# Editing a nanobody against a TetR family regulator

The target was a TetR family transcriptional regulator from Microbacteriaceae.

Target sequence: METEPRASTATAHVLDALVHVIARDGLEAASIDGLAAELDVTVAELTTHFPSKDELLQAAMDHIIAGFRRRFEAMEAATPSVRDRFEQMCMALACVTDDGREAAIVWLWFAAKSTSNDAFAKNYQGAWKRLEERLEKVVAEIYPELHAGSESALLLATLDGIALARASEPPRMPPNRAAYLVENVLRRLDDRSLGAERYND

Starting nanobody, numbered sequentially rather than by an antibody scheme: EVQLVESGGGLVQAGGSLGLSCSASGLTFRLSSLGWYRQAPGKQREFVARIYRSGFKLYADTVKGRFTISRDNAKNTVYLQMNSLKPEDTAVYYCSSEDSGGNDYWGQGTLVTVSS

Predicted starting complex, target first:
């Protein structure tokens, strides 16, 4: 019989499939009917958890945000150097890998929807605010002599621009170019922080 | 001056394994990213793998799951372990590094030949 643990597992599986469908076929291809067919489940099963397409898309946004949060927590457990975790975090936020590209594509659709939907915009803007606050704390820890607020805002805008190109221009922004740009941005932060002392050795 | 010296190339049968090394001098190794490129006869040089300061690793699609890049900061050495080798992996393999000023450095290359 269906229980809450299986329903919770099914929910994550459904949202993974939705992210994949949007990344592959675009937002217009995302429908409850189409998703039911993709997963070989009934429409009724899906609408029990997601009564409308708007609620489904909102849940997909929360799912992507939660995925990044889990990834960052794993980095904290596995990588003791804050500077090394910072590079790994920035590679993830720039969507360097092909796995990251799917999230970048879906996030682009959410950005567009947020310009014209107030409820969606609130969640979207809140996610960016919390991410910037997290980056600011990390920047302040690594680079105490820099203005962490402005540096983290600039960094996030840069990573977002790389992720956008990963999503929309993959021939021009392949994974190795994206990683190179992240490395370059971080190198510039390191250099600015060290000022005249810097040995590049 | 920066010097990158590759070693470990040779002749190997398809399905076999080979380990490449690249010794680096004249740069701040722990702060550098280092990578491998390869060039088959008559072809353009192509990206193979790169390891970043943090240990972040990136691979070309054609080698994912078969090749492993690693680094030893104490020995100033980057490694490329190549498993399940195919004839199309035959190429001259080049070690590459960038310093913090954006200057590119290249080794002279080591030949890997994979026979059918």

All structures here were predicted, and every verdict on binding was computed from them rather than measured.

## CDR1

The first variant carried Leu27→Tyr, at a position in the binder's CDR1 where leucine had no consistent contact with the target. The predicted binding call was a large loss against the parent, meaning the best design so far, here the starting nanobody. The variant could not be placed reliably on the target. The contacts did not explain this, although a residue outside the interface can still help shape a binding loop.

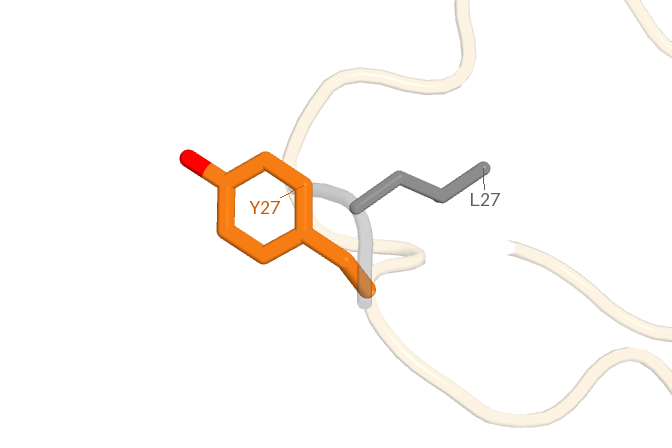
Leu27→Tyr, with no target residue near enough to draw; close-ups show the old side chain in gray, the new one in orange and target residues in blue. Only one of the repeated predictions is pictured each time, with dashes for its possible hydrogen bonds; the text counts only contacts that most of the models share.

Ser33→Ala changed a binder serine that formed a hydrogen bond with the target's Glu183. With this edit, the nanobody was modelled to bind far more loosely, and no convincing complex emerged. Alanine is serine without the hydroxyl, so the simplest inference is that the hydrogen bond to the carboxylate mattered.

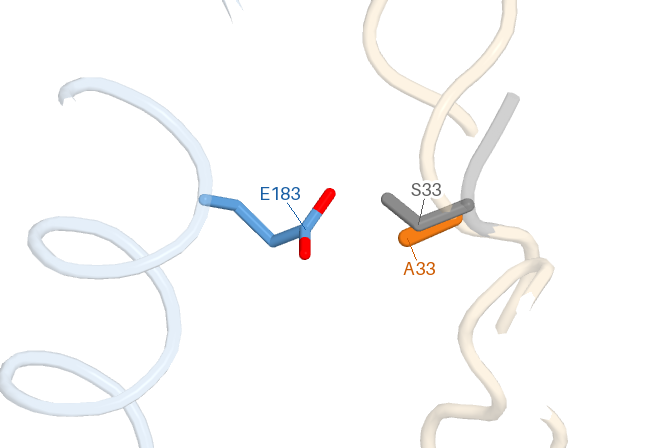
Ser33→Ala beside the target's Glu183.

## CDR2 against the target's helices

Arg53→Gly removed a binder side chain with mixed surroundings: it formed a salt bridge with the target's Asp190, but also lay against the target's Arg83, another positive charge. The edit was predicted to be highly detrimental to binding, and it left no dependable pose. The salt bridge and packing may have outweighed the repulsion, and glycine may also have loosened the loop.

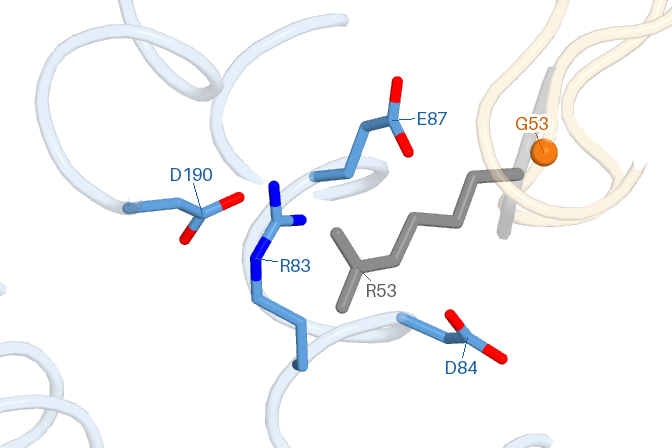
Arg53→Gly among the target's Arg83, Asp84, Glu87 and Asp190.

The next variant combined Tyr52→Lys + Leu58→Ile. The binder's Tyr52 rested on the target's Met91, Ala179 and Glu183, while Leu58 touched the target's Pro175 and Asn176. In terms of predicted binding, the pair was far inferior to the parent, with no trustworthy complex to inspect. Lysine may have brought charge into a partly nonpolar patch, or isoleucine's branching may have fitted poorly, but the effects could not be separated.

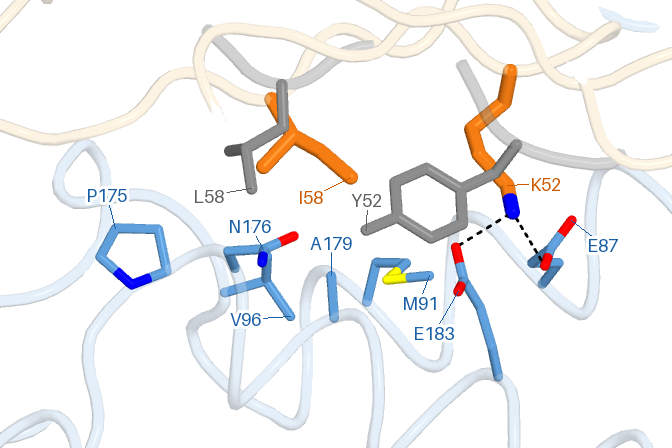
Tyr52→Lys + Leu58→Ile with the target's Glu87, Met91, Val96, Pro175, Asn176, Ala179 and Glu183.

Arg53→Tyr put an aromatic ring in place of the arginine that reached the target's Arg83 and Asp190. This was expected to weaken the complex greatly, and the binder's position again became uncertain. With both glycine and tyrosine faring badly, bulk alone seemed insufficient here. Neither could offer a positive charge to Asp190.

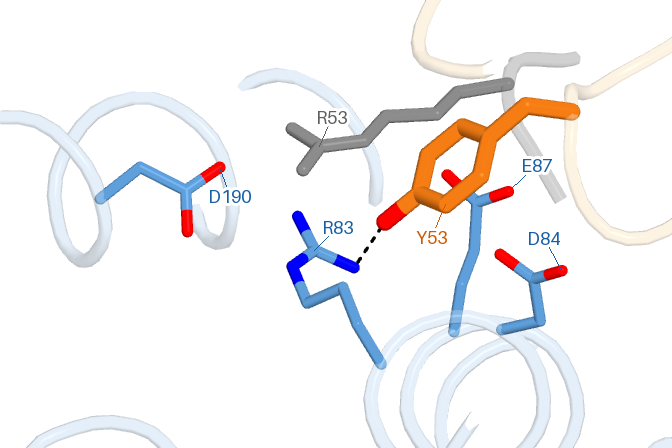
Arg53→Tyr near the target's Arg83, Asp84, Glu87 and Asp190.

Tyr52→Ala + Ser54→Gly trimmed two binder side chains at once. Tyr52 lay on the target's Met91, Ala179 and Glu183. Ser54 touched the target's Asp84, Glu87 and Gln88, with side-chain and backbone hydrogen bonding to Glu87. The computed binding call was a large gain, and this variant became the parent.

Ala52 touched only Glu183, and Gly54 kept just the backbone hydrogen bond to Glu87. The new contacts appeared elsewhere: the binder's Tyr37 and Arg50 both hydrogen-bonded to the target's Asn176, and Arg50 settled against the target's Tyr180. Removing bulk probably let the nanobody seat itself better, though this variant alone could not say which edit was responsible.

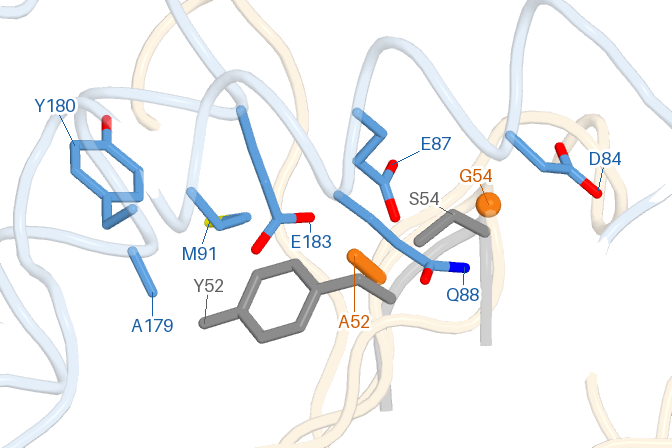
Tyr52→Ala + Ser54→Gly facing the target's Asp84, Glu87, Gln88, Met91, Ala179, Tyr180 and Glu183.

Gly54→Lys added a long, positive side chain where the binder's glycine made a backbone hydrogen bond with the target's Glu87. The resulting nanobody was predicted to bind much more loosely than its parent. No credible pose was found, despite the acidic target residues nearby. Lysine may have lacked room, or the turn may have needed a backbone shape that it adopts less easily.

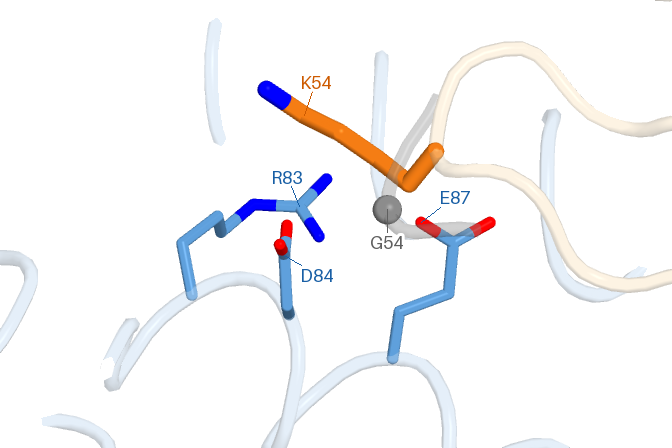
Gly54→Lys beside the target's Arg83, Asp84 and Glu87.

## Across CDR2 and CDR3

Ala52→Tyr + Ser100→Pro restored the original tyrosine and put a proline into CDR3. In the parent, Ala52 touched the target's Glu183 and Ser100 leaned on the target's Arg187. Applied together, the edits were predicted to be strongly detrimental.

Tyr52 recovered its old contacts, and Pro100 made a backbone hydrogen bond with Arg187. The binder's Glu98 formed a salt bridge with Arg187 but also approached the like-charged Glu183. Meanwhile, the binder's Tyr37 and Arg50 lost their hydrogen bonds to the target's Asn176, and its Phe47 lost contact with the same residue. The ring may have propped that side of the interface open, though proline could have contributed.

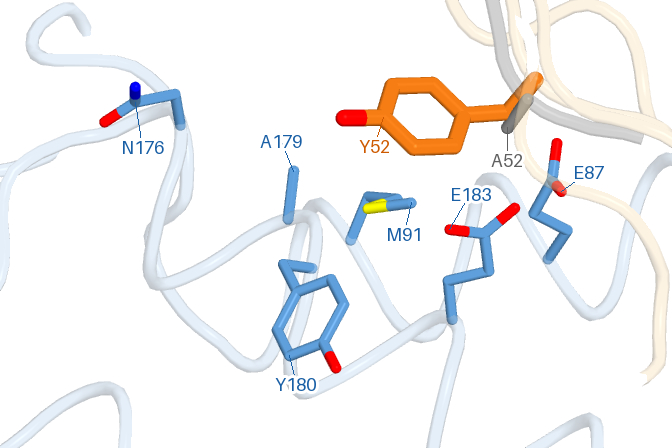
The Ala52→Tyr edit with the target's Glu87, Met91, Asn176, Ala179, Tyr180 and Glu183.

Phe56→Leu replaced a binder residue that covered the target's Met91 and Val96 and made a backbone hydrogen bond with its Glu87. For modelled binding, the variant was far inferior to the parent. Leucine still reached Met91 and Val96 and added the target's Thr97, but binder positions 55 and 56 lost their backbone hydrogen bonds to Glu87. The binder's Ala52 and Leu58 also came away from the target's Glu183 and Asn176, respectively. The phenyl ring probably helped position the whole loop in a way the smaller side chain could not.

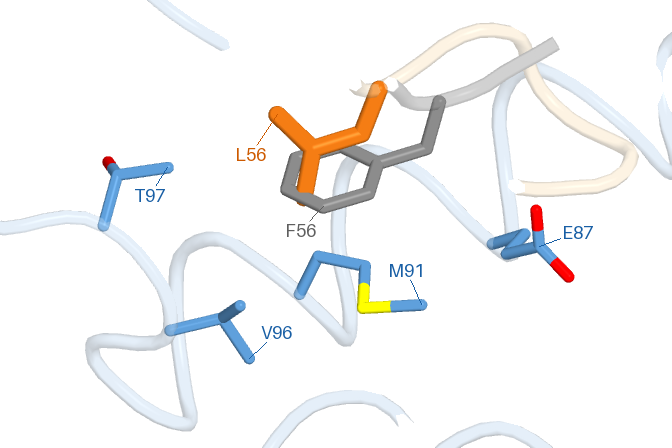
Phe56→Leu against the target's Glu87, Met91, Val96 and Thr97.

Ala52→Ser + Ser100→Tyr altered the small binder residues touching the target's Glu183 and Arg187, respectively. The combination was expected to weaken the complex substantially.

Locally, it looked attractive. Ser52 stayed on Glu183 and hydrogen-bonded to the target's Glu87, while Tyr100 packed against and hydrogen-bonded with the target's Arg187 and Asp191. However, the binder's Gly55 and Phe56 lost their backbone hydrogen bonds to Glu87, and its Glu98 moved near Glu183. Phe56→Leu had brought those same changes, suggesting that new contacts were poor compensation for disturbing CDR2.

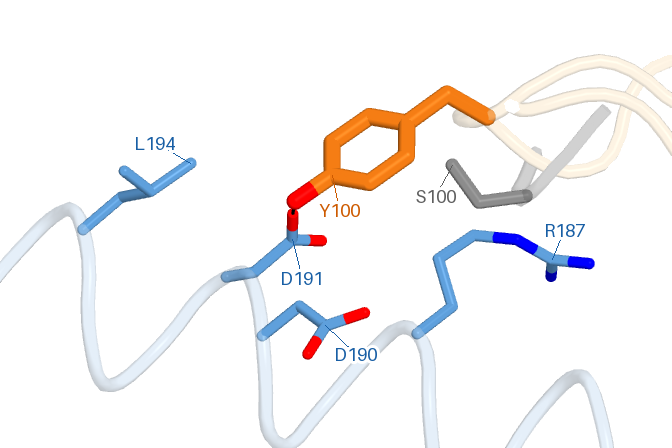
Ser100→Tyr, with the old binder laid onto the new pose, near the target's Arg187, Asp190, Asp191 and Leu194.

Leu58→Met exchanged the binder's branched side chain on the target's Pro175 and Asn176 for a longer, more flexible one. The predicted call was a large loss, without a well-defined complex. Both residues are hydrophobic, so leucine's particular shape may have been what suited this spot.

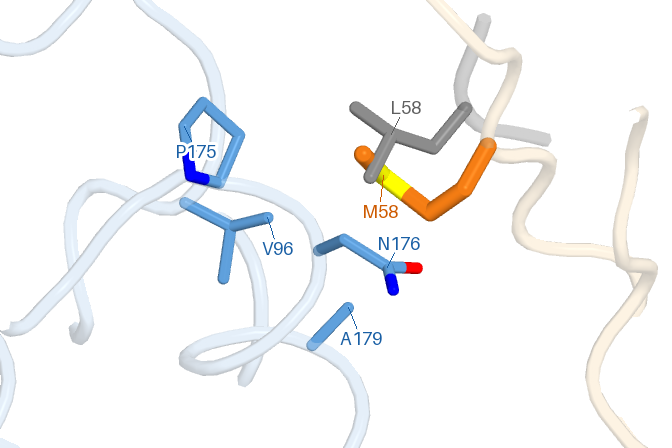
Leu58→Met beside the target's Val96, Pro175, Asn176 and Ala179.

Phe56→Ile + Glu98→Phe took a ring out of CDR2 and put one into CDR3. Phe56 had contacted the target's Glu87, Met91 and Val96, and Glu98 had rested on the target's Tyr180. This binder was computed to hold the target far more loosely, and its placement was too uncertain to interpret. Losing the ring at position 56 was a plausible cause, given the leucine result, but Phe98 was never tested alone.

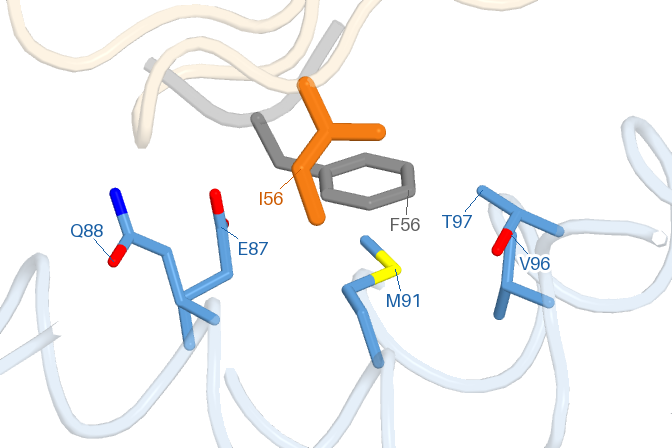
The Phe56→Ile edit among the target's Glu87, Gln88, Met91, Val96 and Thr97.

Arg53→Gln + Gly55→Arg moved a positive charge along CDR2. Arg53 had paired with the target's Asp190 while lying beside its Arg83, and Gly55 had made a backbone hydrogen bond with the target's Glu87. The pair was predicted to be detrimental, though less severely than the preceding variant. Arg55 kept the backbone bond, whereas Gln53 only grazed the target. The missing salt bridge was a likely cost, consistent with the other edits at position 53, although Arg55 may have played a part.

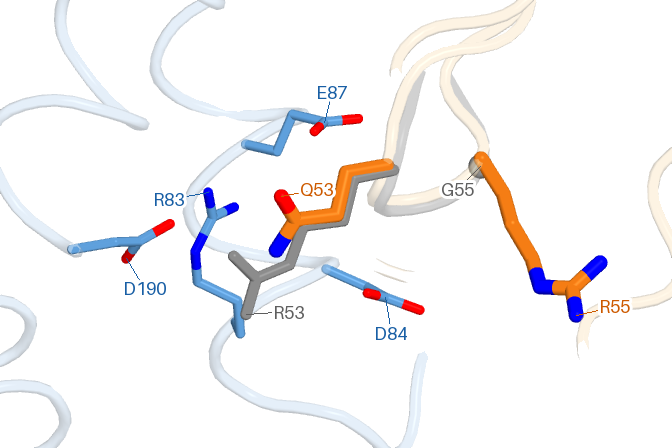
Arg53→Gln + Gly55→Arg with the target's Arg83, Asp84, Glu87 and Asp190.

## Around the target's Tyr180 and Glu183

Ser33→Arg placed a positive side chain where the binder's serine hydrogen-bonded to the target's Glu183. In predicted binding, it fell far below the parent and gave no reliable pose. Arginine could in principle pair with glutamate, but probably needed more room than was available. Together with the alanine result, this suggested a site for a small hydrogen-bond donor.

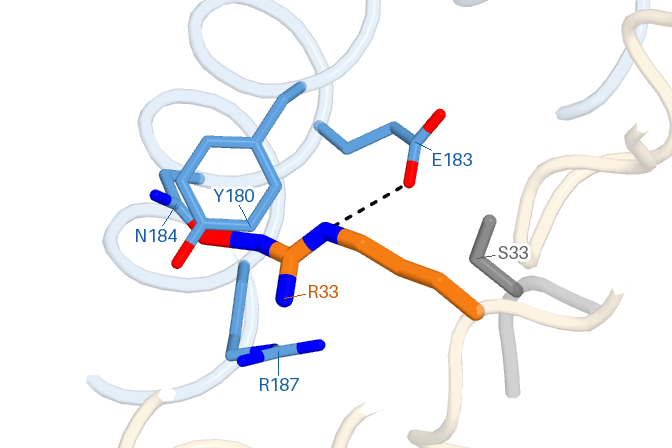
Ser33→Arg facing the target's Tyr180, Glu183, Asn184 and Arg187.

Arg50→Trp + Ser100→Ala changed a binder arginine that hydrogen-bonded to the target's Asn176, lay on its Tyr180 and formed a salt bridge with its Glu183, along with the serine touching the target's Arg187. The edits were expected to weaken the complex sharply, and no clear binding arrangement remained. Tryptophan could hardly have reproduced arginine's charge and flexible reach, making it the likelier culprit, though neither edit was isolated.

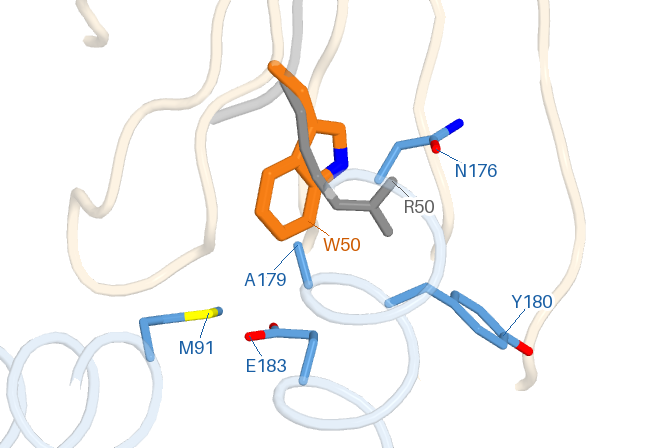
The Arg50→Trp edit with the target's Met91, Asn176, Ala179, Tyr180 and Glu183.

Glu98→Ile made a charged CDR3 residue hydrophobic. In the parent, the glutamate lay against the target's Tyr180 and no longer had the starting design's salt bridge to the target's Arg187. The computed binding call was a gain, and the variant became the new parent. Ile98 kept the Tyr180 contact, and the binder's Leu58 now also reached the target's Val96. A nonpolar side chain probably suited the aromatic ring better than a carboxylate, which is costly to shield from water without a partner.

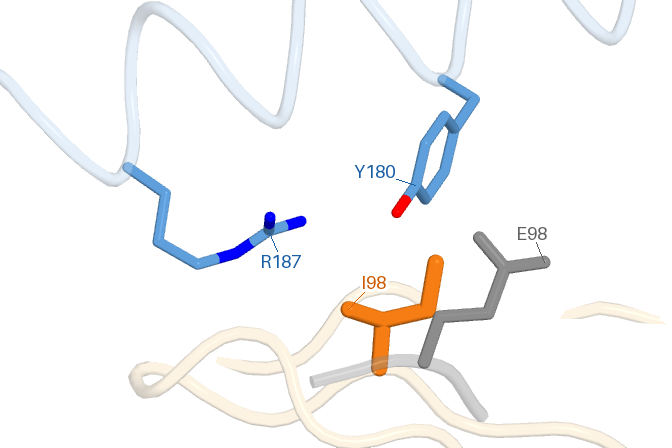
Glu98→Ile beside the target's Tyr180 and Arg187.

Ala52→Tyr, this time alone, enlarged the binder alanine that touched the target's Glu183. The nanobody was predicted to bind far more loosely than its parent. Tyr52 again covered the target's Met91, Ala179 and Glu183, but the binder's Tyr37 and Arg50 lost their hydrogen bonds to the target's Asn176, and Arg50 left the target's Tyr180. These were the very contacts gained when positions 52 and 54 were trimmed, supporting the idea that the ring made its own contacts at its neighbours' expense.

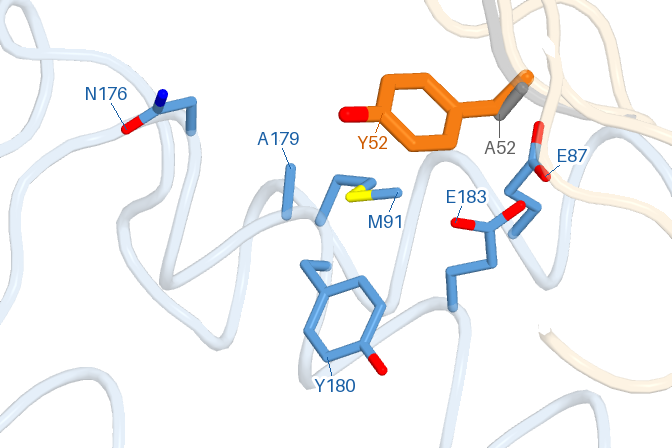
Ala52→Tyr among the target's Glu87, Met91, Asn176, Ala179, Tyr180 and Glu183.

## The whole interface

The best design carried Tyr52→Ala + Ser54→Gly + Glu98→Ile and was predicted to bind far better than the starting nanobody, with a confidently modelled interface.

Its sequence: EVQLVESGGGLVQAGGSLGLSCSASGLTFRLSSLGWYRQAPGKQREFVARIARGGFKLYADTVKGRFTISRDNAKNTVYLQMNSLKPEDTAVYYCSSIDSGGNDYWGQGTLVTVSS

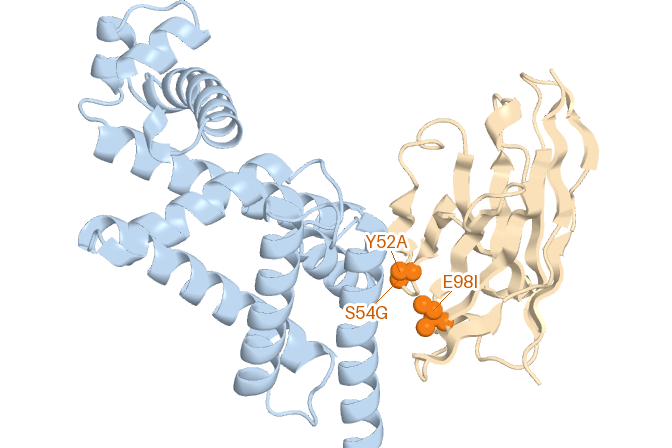
The whole final complex, with the target in pale blue, the binder in pale orange and side chains that differ from the start as orange spheres.

Along the target's helix bearing Asn176, Tyr180 and Glu183, the predictions favored a close fit. On the binder, that meant a small alanine at 52, apparently leaving room for Tyr37 and Arg50 to reach Asn176, with Arg50 and the hydroxyl of Ser33 engaging Glu183. Against Tyr180, they preferred isoleucine to glutamate at binder position 98.

Elsewhere in the binder's CDR2, they favored arginine at 53 for the target's Asp190, and a compact Gly54–Gly55 turn that joined Phe56 in backbone hydrogen bonding to the target's Glu87. They also favored the aromatic Phe56 over the target's Met91 and Val96, and leucine at 58 against the target's Pro175 and Asn176.

The predictions argued against large side chains at binder positions 33, 52 and 54, even when the charge looked complementary, and against assuming that hydrophobic residues at 56 and 58 were interchangeable. Above all, they disfavored new local contacts that came at the cost of the hydrogen bonds to the target's Glu87 and Asn176.